# Fitting a nanobody to ribosomal protein L17

How do you grip a surface where greasy side chains sit among charged ones? The site here, on 50S ribosomal protein L17 from the Parcubacteria group, is mostly helical and mixes isoleucine, valine and methionine with lysine, arginine and acidic residues. A binder has to cover the nonpolar parts without stranding the charges. Every structure and binding outcome below is a computer prediction, not a measurement.

Target: MRHQSNKKILSLRYDQRRSLLKSLAQSLILHEKLTTTETKAKTIKPIVEKMITRAKKQDISAIRLLRRSLSEVAVKKLMKLAQRYALRPGGYLHLVKLPSRLQDAAPQALITFTE

Starting nanobody, 126 residues: QVQLQESGGGLVQAGGSLRLSCAASGGTSSLKSMAWFRQAPGKAREFAAGILLELDFTDYEDSVKGRFTISRDNAKNTMYLQMNSLKPEDTAVYYCAASTSKKWFQGKLAARYDYWGKGTQVTVSS

Modelled complex:
């Protein structure tokens, strides 16, 4: 069942997931912290760390690449944040699991920029 | 060689608007960014607004954010500065500047710009 309708269903799920990840990445960058489900935090952490690594080059090509995924405001913020980590080889984000307050609630986590 | 010519300066009442133009000519294909700087009497030249020519990416000095808008027309090799809600402290000579550097920078350092216009006077009366 490898036809256009199947690809369209996967494309809609793919588009929804991409939009969510883009929104989470922007929120984390703009506010320097994000509280979300543990699964979402673990997914976004490597994505944003790659963006930080790219931003550390501080050139026009980095801006071009980042603008594919981030708003202009988020790119400006990220380019400034990356200067903080110019001498750090990695570990730009810290993820902390939060206590569950409800038995059936999804596990939560806090993700922040390392000092 | 790249040549920059500003126009659109003048005298305006506080709260008014002006639109500055900067026409670029010569070997403009090597340019990566352009900016507006301004210099008030007795003060250092300071960054006001900047734009990356290959991207829709702009930056503004904090005191002009929301009031000034930088734009350009690629077909005419012209950069614009729309200045709204003008204040007496906006009084300055406004300079167009351009750079060939591929490095991104905040655009606040005049030394990072290779080419300069002669400037246009903007005077805002109270």
């Amino acid at each position: 069942m490898r036809h256009q309708s199947n690809k369209k269903i996967l494309s809609l799920r793919y588009d929804q997931r991409r939009s969510l990840l883009k929104s989470l990445a922007q929120s984390l960058i703009l506010h320097e912290k994000l509280t979300t489900t543990e699964t979402k935090a673990k997914t976004i952490k490597p994505i944003v760390e790659k963006m930080i690594t790219r931003a550390k080059k501080q050139d026009i090509s980095a801006i071009r690449l980042l603008r594919r995924s981030l708003s202009e405001v988020a790119v400006k913020k990220l380019m400034k944040l990356a200067q903080r980590y110019a001498l750090r080889p990695g570990g730009y984000l810290h993820l902390v699991k939060l206590p569950s307050r409800l038995q059936d609630a999804a596990p939560q986590a806090l993700i922040t920029f390392t000092e | 060689q790249v040549q920059l010519q500003e126009s659109g300066g003048g005298l305006v009442q506080a709260g008014g608007s002006l639109r500055l133009s900067c026409a670029a000519s010569g070997g403009t294909s090597s340019l990566k960014s352009m900016a507006w700087f301004r210099q008030a009497p007795g003060k250092a030249r300071e960054f006001a607004a900047g734009i990356l020519l290959e991207l829709d990416f702009t930056d503004y000095e904090d005191s002009v954010k929301g009031r000034f808008t930088i734009s350009r027309d690629n077909a005419k090799n012209t950069m614009y500065l729309q200045m709204n809600s003008l204040k007496p402290e906006d009084t300055a000579v406004y300079y167009c500047a351009a750079s060939t550097s591929k490095k991104w920078f905040q655009g606040k350092l005049a030394a990072r710009y290779d080419y300069w216009g002669k400037g246009t006077q903007v005077t805002v009366s109270s």

Numbering is sequential along each chain rather than by an antibody scheme. Mutations are always in the binder, and the starting design is the first lead.

## The CDR2 and CDR3 contacts

With F to K at position 57, D to Q at 59 and W to H at 104, predicted binding deteriorates sharply. In the lead, binder F57 rests on target I63, E72, V75 and K76, while binder W104 covers target D59, I63 and M79. Binder D59 only grazes the target. The variant has no reliable pose, plausibly because both large nonpolar contacts go at once.

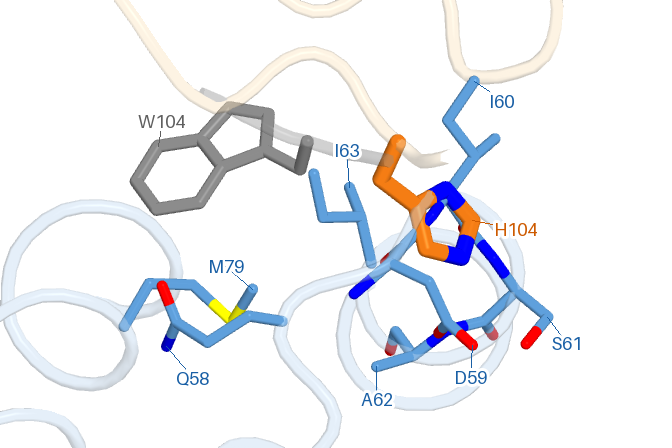
W to H at 104, overlaid on the lead's pose near target I63 and M79, with the old side chain gray, the new one orange and the target blue. The close-ups each come from a single predicted structure, whose polar contacts are dashed; the description keeps to bonds found in a majority of the models.

For E to W at 54, K to S at 102 and W to T at 104, the prediction is a loss of affinity. The lead's E54 forms a salt bridge with target R64, and its K102 makes a backbone hydrogen bond with target I60. This variant has no dependable pose, and the causes cannot be separated.

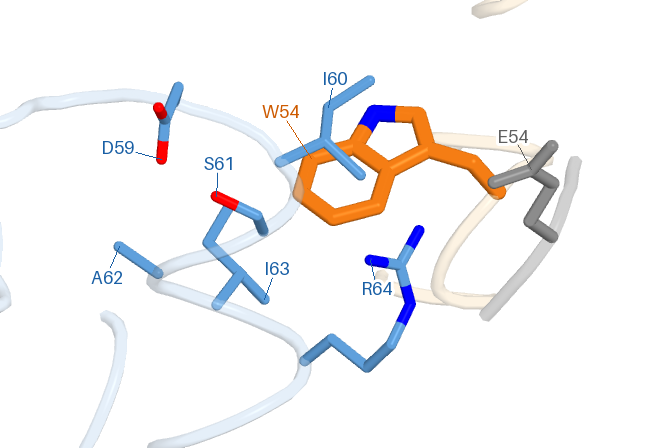
E to W at 54, overlaid on the lead's pose near target I60 and R64.

Should the binder carry L to Y at 52 and K to A at 103, its affinity is expected to fall steeply. Binder L52 lies against target I60, whereas binder K103 hardly reaches the target. Tyrosine may be too bulky, but no clear pose emerges to confirm it.

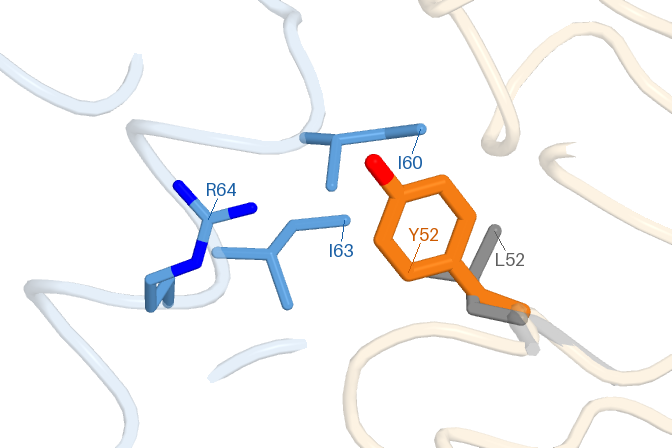
L to Y at 52, overlaid on the lead's pose near target I60 and I63.

Between the current lead and a variant with Q to L at 106, neither is predicted to bind better. The glutamine only brushes target K80 and the leucine makes no lasting contact, so little is at stake. The lead stays.

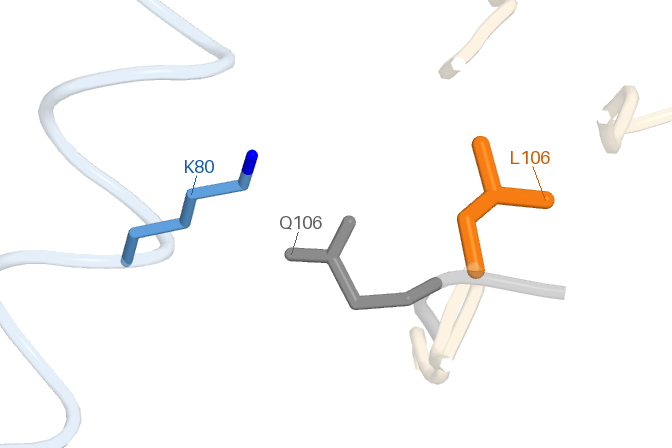
Q to L at 106, near target K80.

With W to R at 104 alone, estimated affinity is far lower than the lead's, and the pose becomes uncertain. Tryptophan's broad ring suits target I63 and M79, and its backbone hydrogen-bonds to target Q58. Arginine probably fails to replace that ring and brings positive charge to an already basic site.

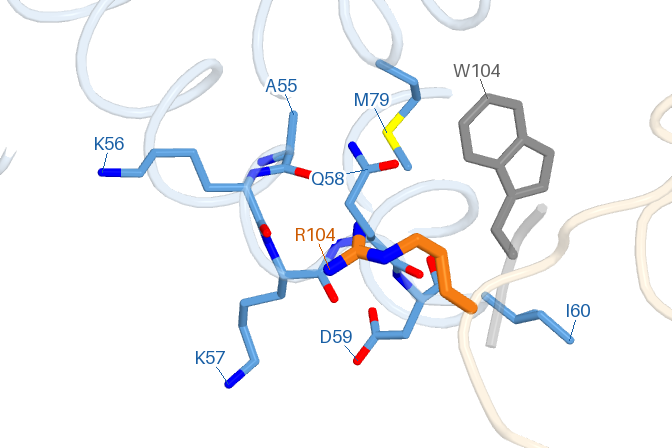
W to R at 104, overlaid on the lead's pose near target Q58 and M79.

Relative to the lead, F to R at 57, K to N at 103 and W to K at 104 probably bind much worse. No trustworthy pose is found. Both aromatics that meet target I63 become cations, likely a poor match for its hydrocarbon side chain.

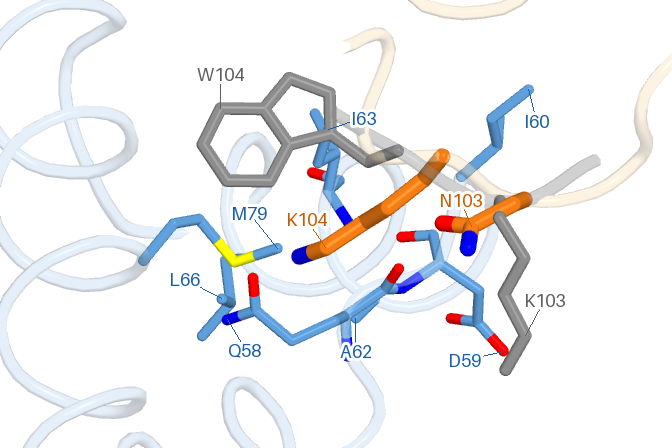
W to K at 104 and K to N at 103, overlaid on the lead's pose near target D59 and I63.

## CDR2 and the target's helices

After D to I at 56 and D to N at 114, predicted binding improves, and this variant becomes the current lead. Binder residue 56 skims target E72 before and after, residue 114 stays off the target, and binder L55 loosens from target I63 and R64. Removing an acid near target E72 could ease repulsion, but the contacts offer no clear explanation.

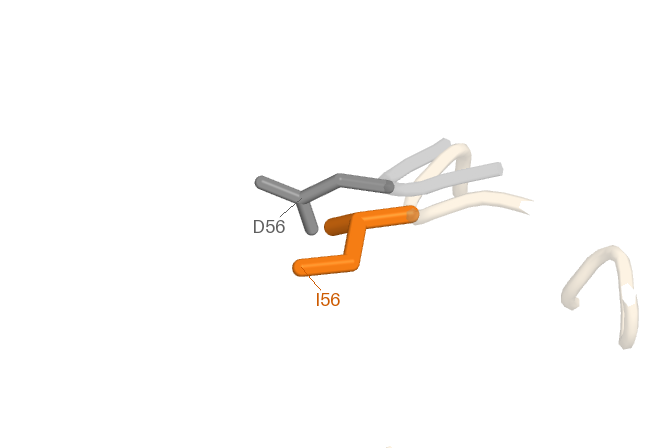
D to I at 56, with no target residue close enough to draw.

For E to F at 54, T to N at 58 and D to H at 59, the forecast is a large loss of affinity. The lead's T58 hydrogen-bonds to target E72, and through its backbone to target E72 and K76. Disturbing it while removing binder E54's salt bridge may explain why no convincing pose remains.

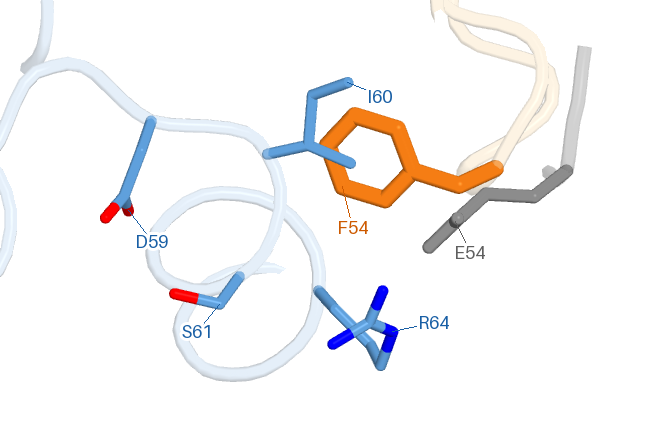
E to F at 54, overlaid on the lead's pose near target I60 and R64.

Given T to W at 58 and K to R at 102, affinity is expected to drop sharply, and the pose is unresolved. Arginine could in principle keep the backbone bond to target I60, while tryptophan lacks threonine's small hydroxyl group for target E72. Position 58 is thus the likelier cause, though it is not isolated.

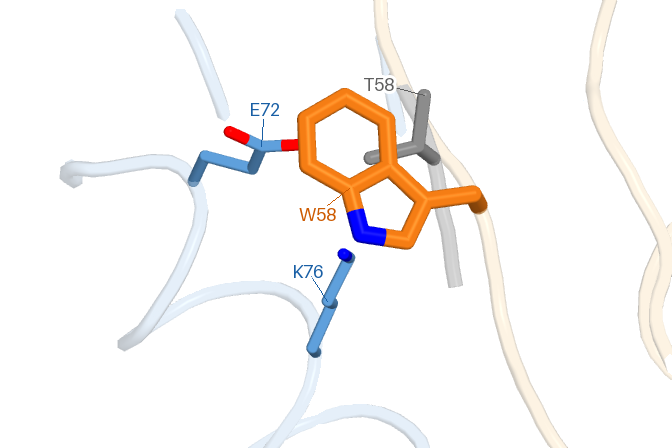
T to W at 58, near target E72 and K76.

Of the current lead and a variant with only E to W at 54, the better predicted binder is the lead. Glutamate touches target I60 and pairs with target R64, whereas tryptophan holds no stable contact. Charge pairing seems more useful here than bulk.

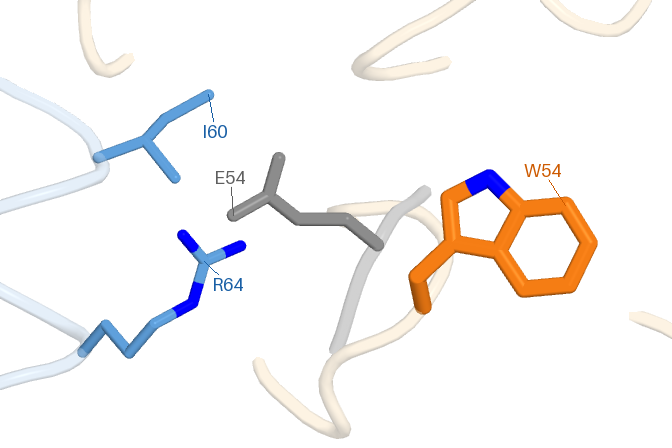
E to W at 54, near target I60 and R64.

With F to I at 57 and K to I at 102, estimated affinity is well below the lead's, with no settled pose. Branched isoleucine may not reach across target I63 and V75 as a flat ring does, or it may disturb the backbone bond from binder position 102.

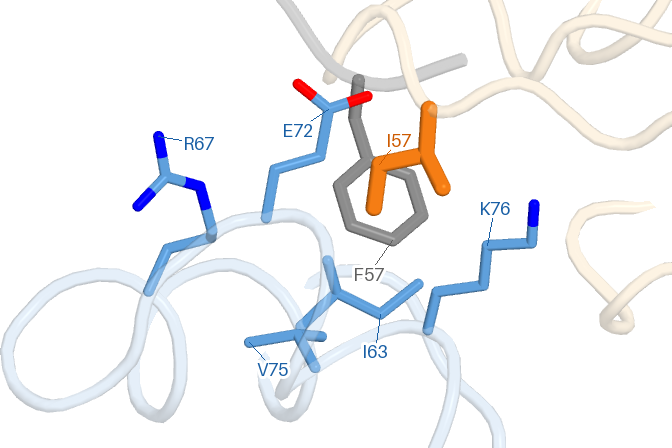
F to I at 57, near target I63, V75 and K76.

## Along CDR3

Relative to the lead, L to P at 109 probably binds much better, and it is carried forward. Neither residue makes sustained contact with the target. Elsewhere, binder W104 picks up target M79 and binder K32 leaves target I60. Proline restricts the backbone, so it may hold CDR3 in a useful shape.

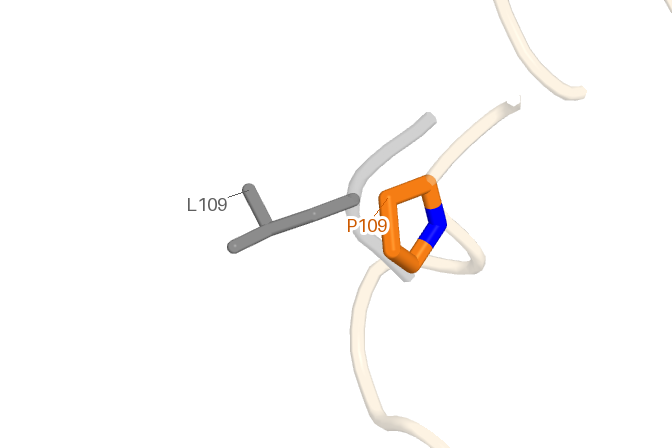
L to P at 109, with no target residue close enough to draw.

After F to L at 105, A to E at 110 and R to L at 112, predicted binding improves, giving a new lead. Binder L105 now grazes target Q58, and the other mutated positions stay clear. Binder K103 settles against target D59 and binder Q106 against target Q58, although binder W104 loses target M79 and framework K65 nears the like-charged target K80. The gain looks indirect and cannot be assigned to one mutation.

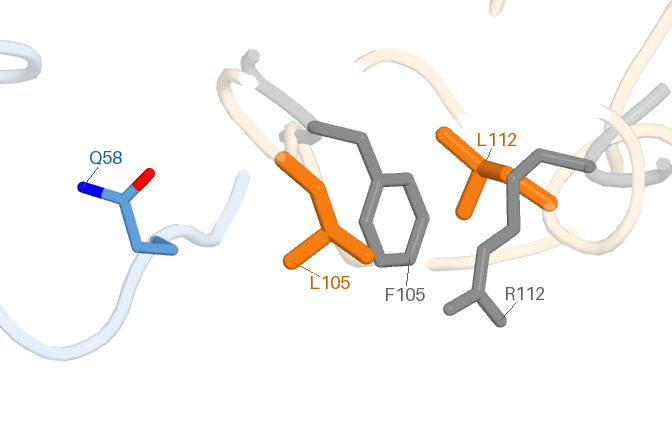
F to L at 105 and R to L at 112, shown with target Q58.

For K to R at 103 and Q to W at 106, the computed outcome is a loss of affinity. Arginine keeps lysine's hydrogen bond to the backbone of target K57 but shifts from target D59 to Q58. The lead's Q106 hydrogen-bonds to target Q58 and lies against it and target M79, K80 and Q83. Tryptophan bonds to Q58 through its backbone and gives up the close fit with Q58 and M79, which may contribute.

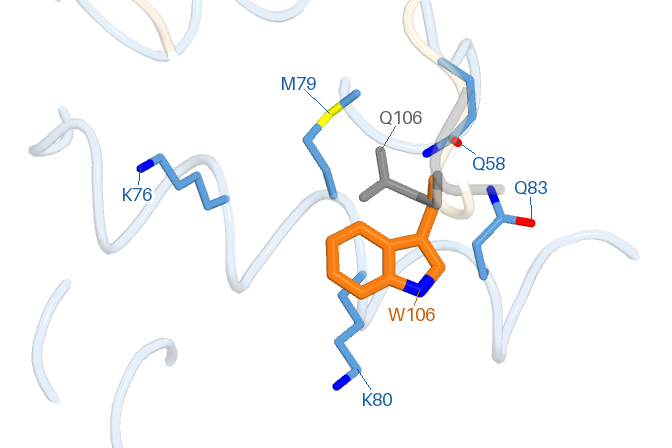
Q to W at 106, near target Q58, M79, K80 and Q83.

## Around binder positions 55 to 58

Should the binder carry I to E at 56, F to I at 57 and L to T at 105, its modelled affinity falls steeply. The pose shifts. Binder I57 meets target K76 and M79, abandoning I63, E72 and V75, and binder T58 loses its bonds to target E72. Binder E56 barely reaches target K76, and T105 loses touch with the target. New contacts from binder E54 and L55 apparently cannot compensate.

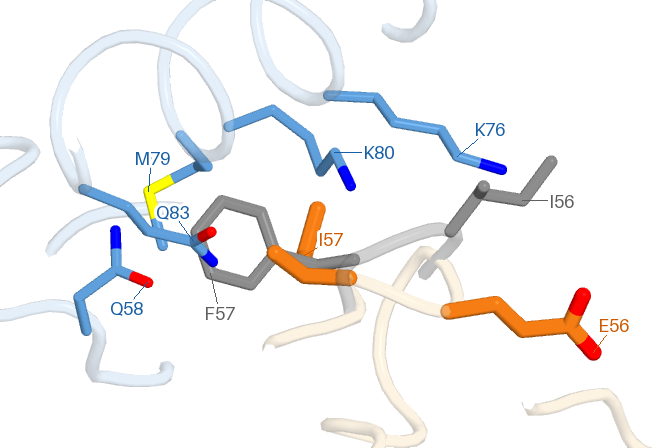
F to I at 57 and I to E at 56, with the old binder overlaid on the new pose near target K76 and M79.

Between the lead and a variant with F to E at 57 and K to S at 103, the lead is by far the better predicted binder. The variant has no credible pose. Glutamate would put an acid beside target E72 and the nonpolar patch, while serine is probably too short to reach target K57's backbone.

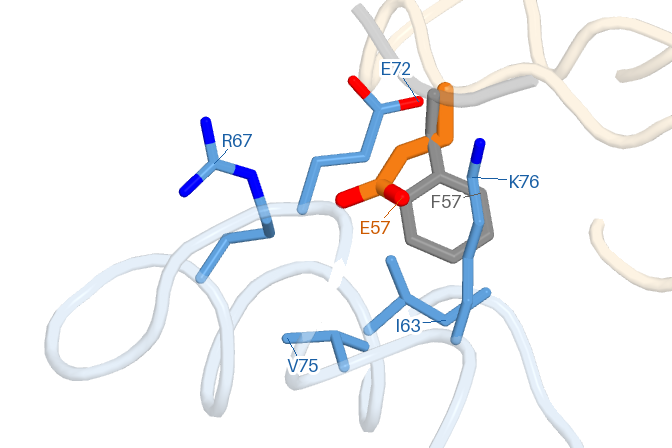
F to E at 57, overlaid on the lead's pose near target I63, E72 and V75.

With L to I at 55, T to V at 58 and Q to Y at 106, estimated affinity is lower than the lead's. Binder I55 sits closer to target I63 and R64, and binder D59 gains target K76. However, valine keeps only the backbone bonds at position 58, losing the side-chain bond to target E72. Tyrosine, like tryptophan, gives up the fit against target Q58 and M79. These losses may outweigh the added packing.

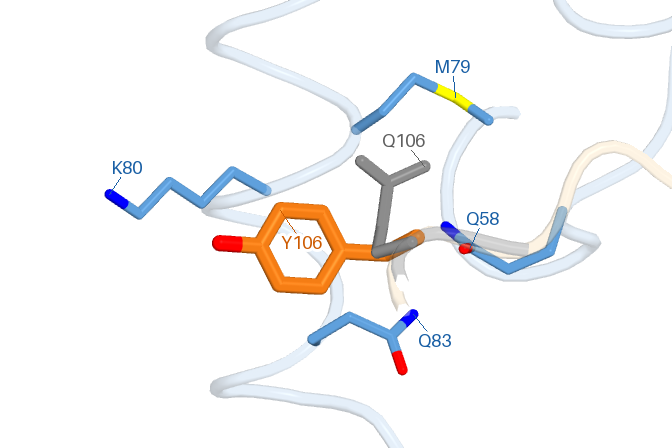
Q to Y at 106, near target Q58, M79, K80 and Q83.

## The whole interface

The best design carries D to I at 56, F to L at 105, L to P at 109, A to E at 110, R to L at 112 and D to N at 114. It is predicted to bind far better than the start, with a confidently modelled interface.

Final sequence: QVQLQESGGGLVQAGGSLRLSCAASGGTSSLKSMAWFRQAPGKAREFAAGILLELIFTDYEDSVKGRFTISRDNAKNTMYLQMNSLKPEDTAVYYCAASTSKKWLQGKPEALYNYWGKGTQVTVSS

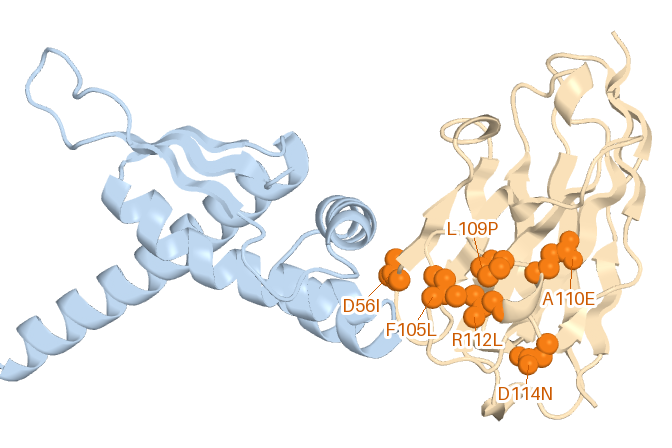
The final complex, with the target pale blue, the binder pale orange and the mutated side chains as orange spheres.

The predictions favor keeping the binder's aromatics around target I63: W104, which arginine cannot replace, and F57, which is only ever changed alongside other residues. They favor an acid at binder position 54 for target R64. Less directly, they support binder L52 against target I60, T58 for target E72, K102 and K103 along the target's loop and neighboring backbone, and Q106 once it lies against target Q58.

Avoid charges in place of the aromatics, and be wary of large rings at binder positions 52, 54, 58 and 106. The predicted gains come from residues that hardly touch the target, most clearly proline at 109, which suggests keeping the central contacts and tuning the loops that present them.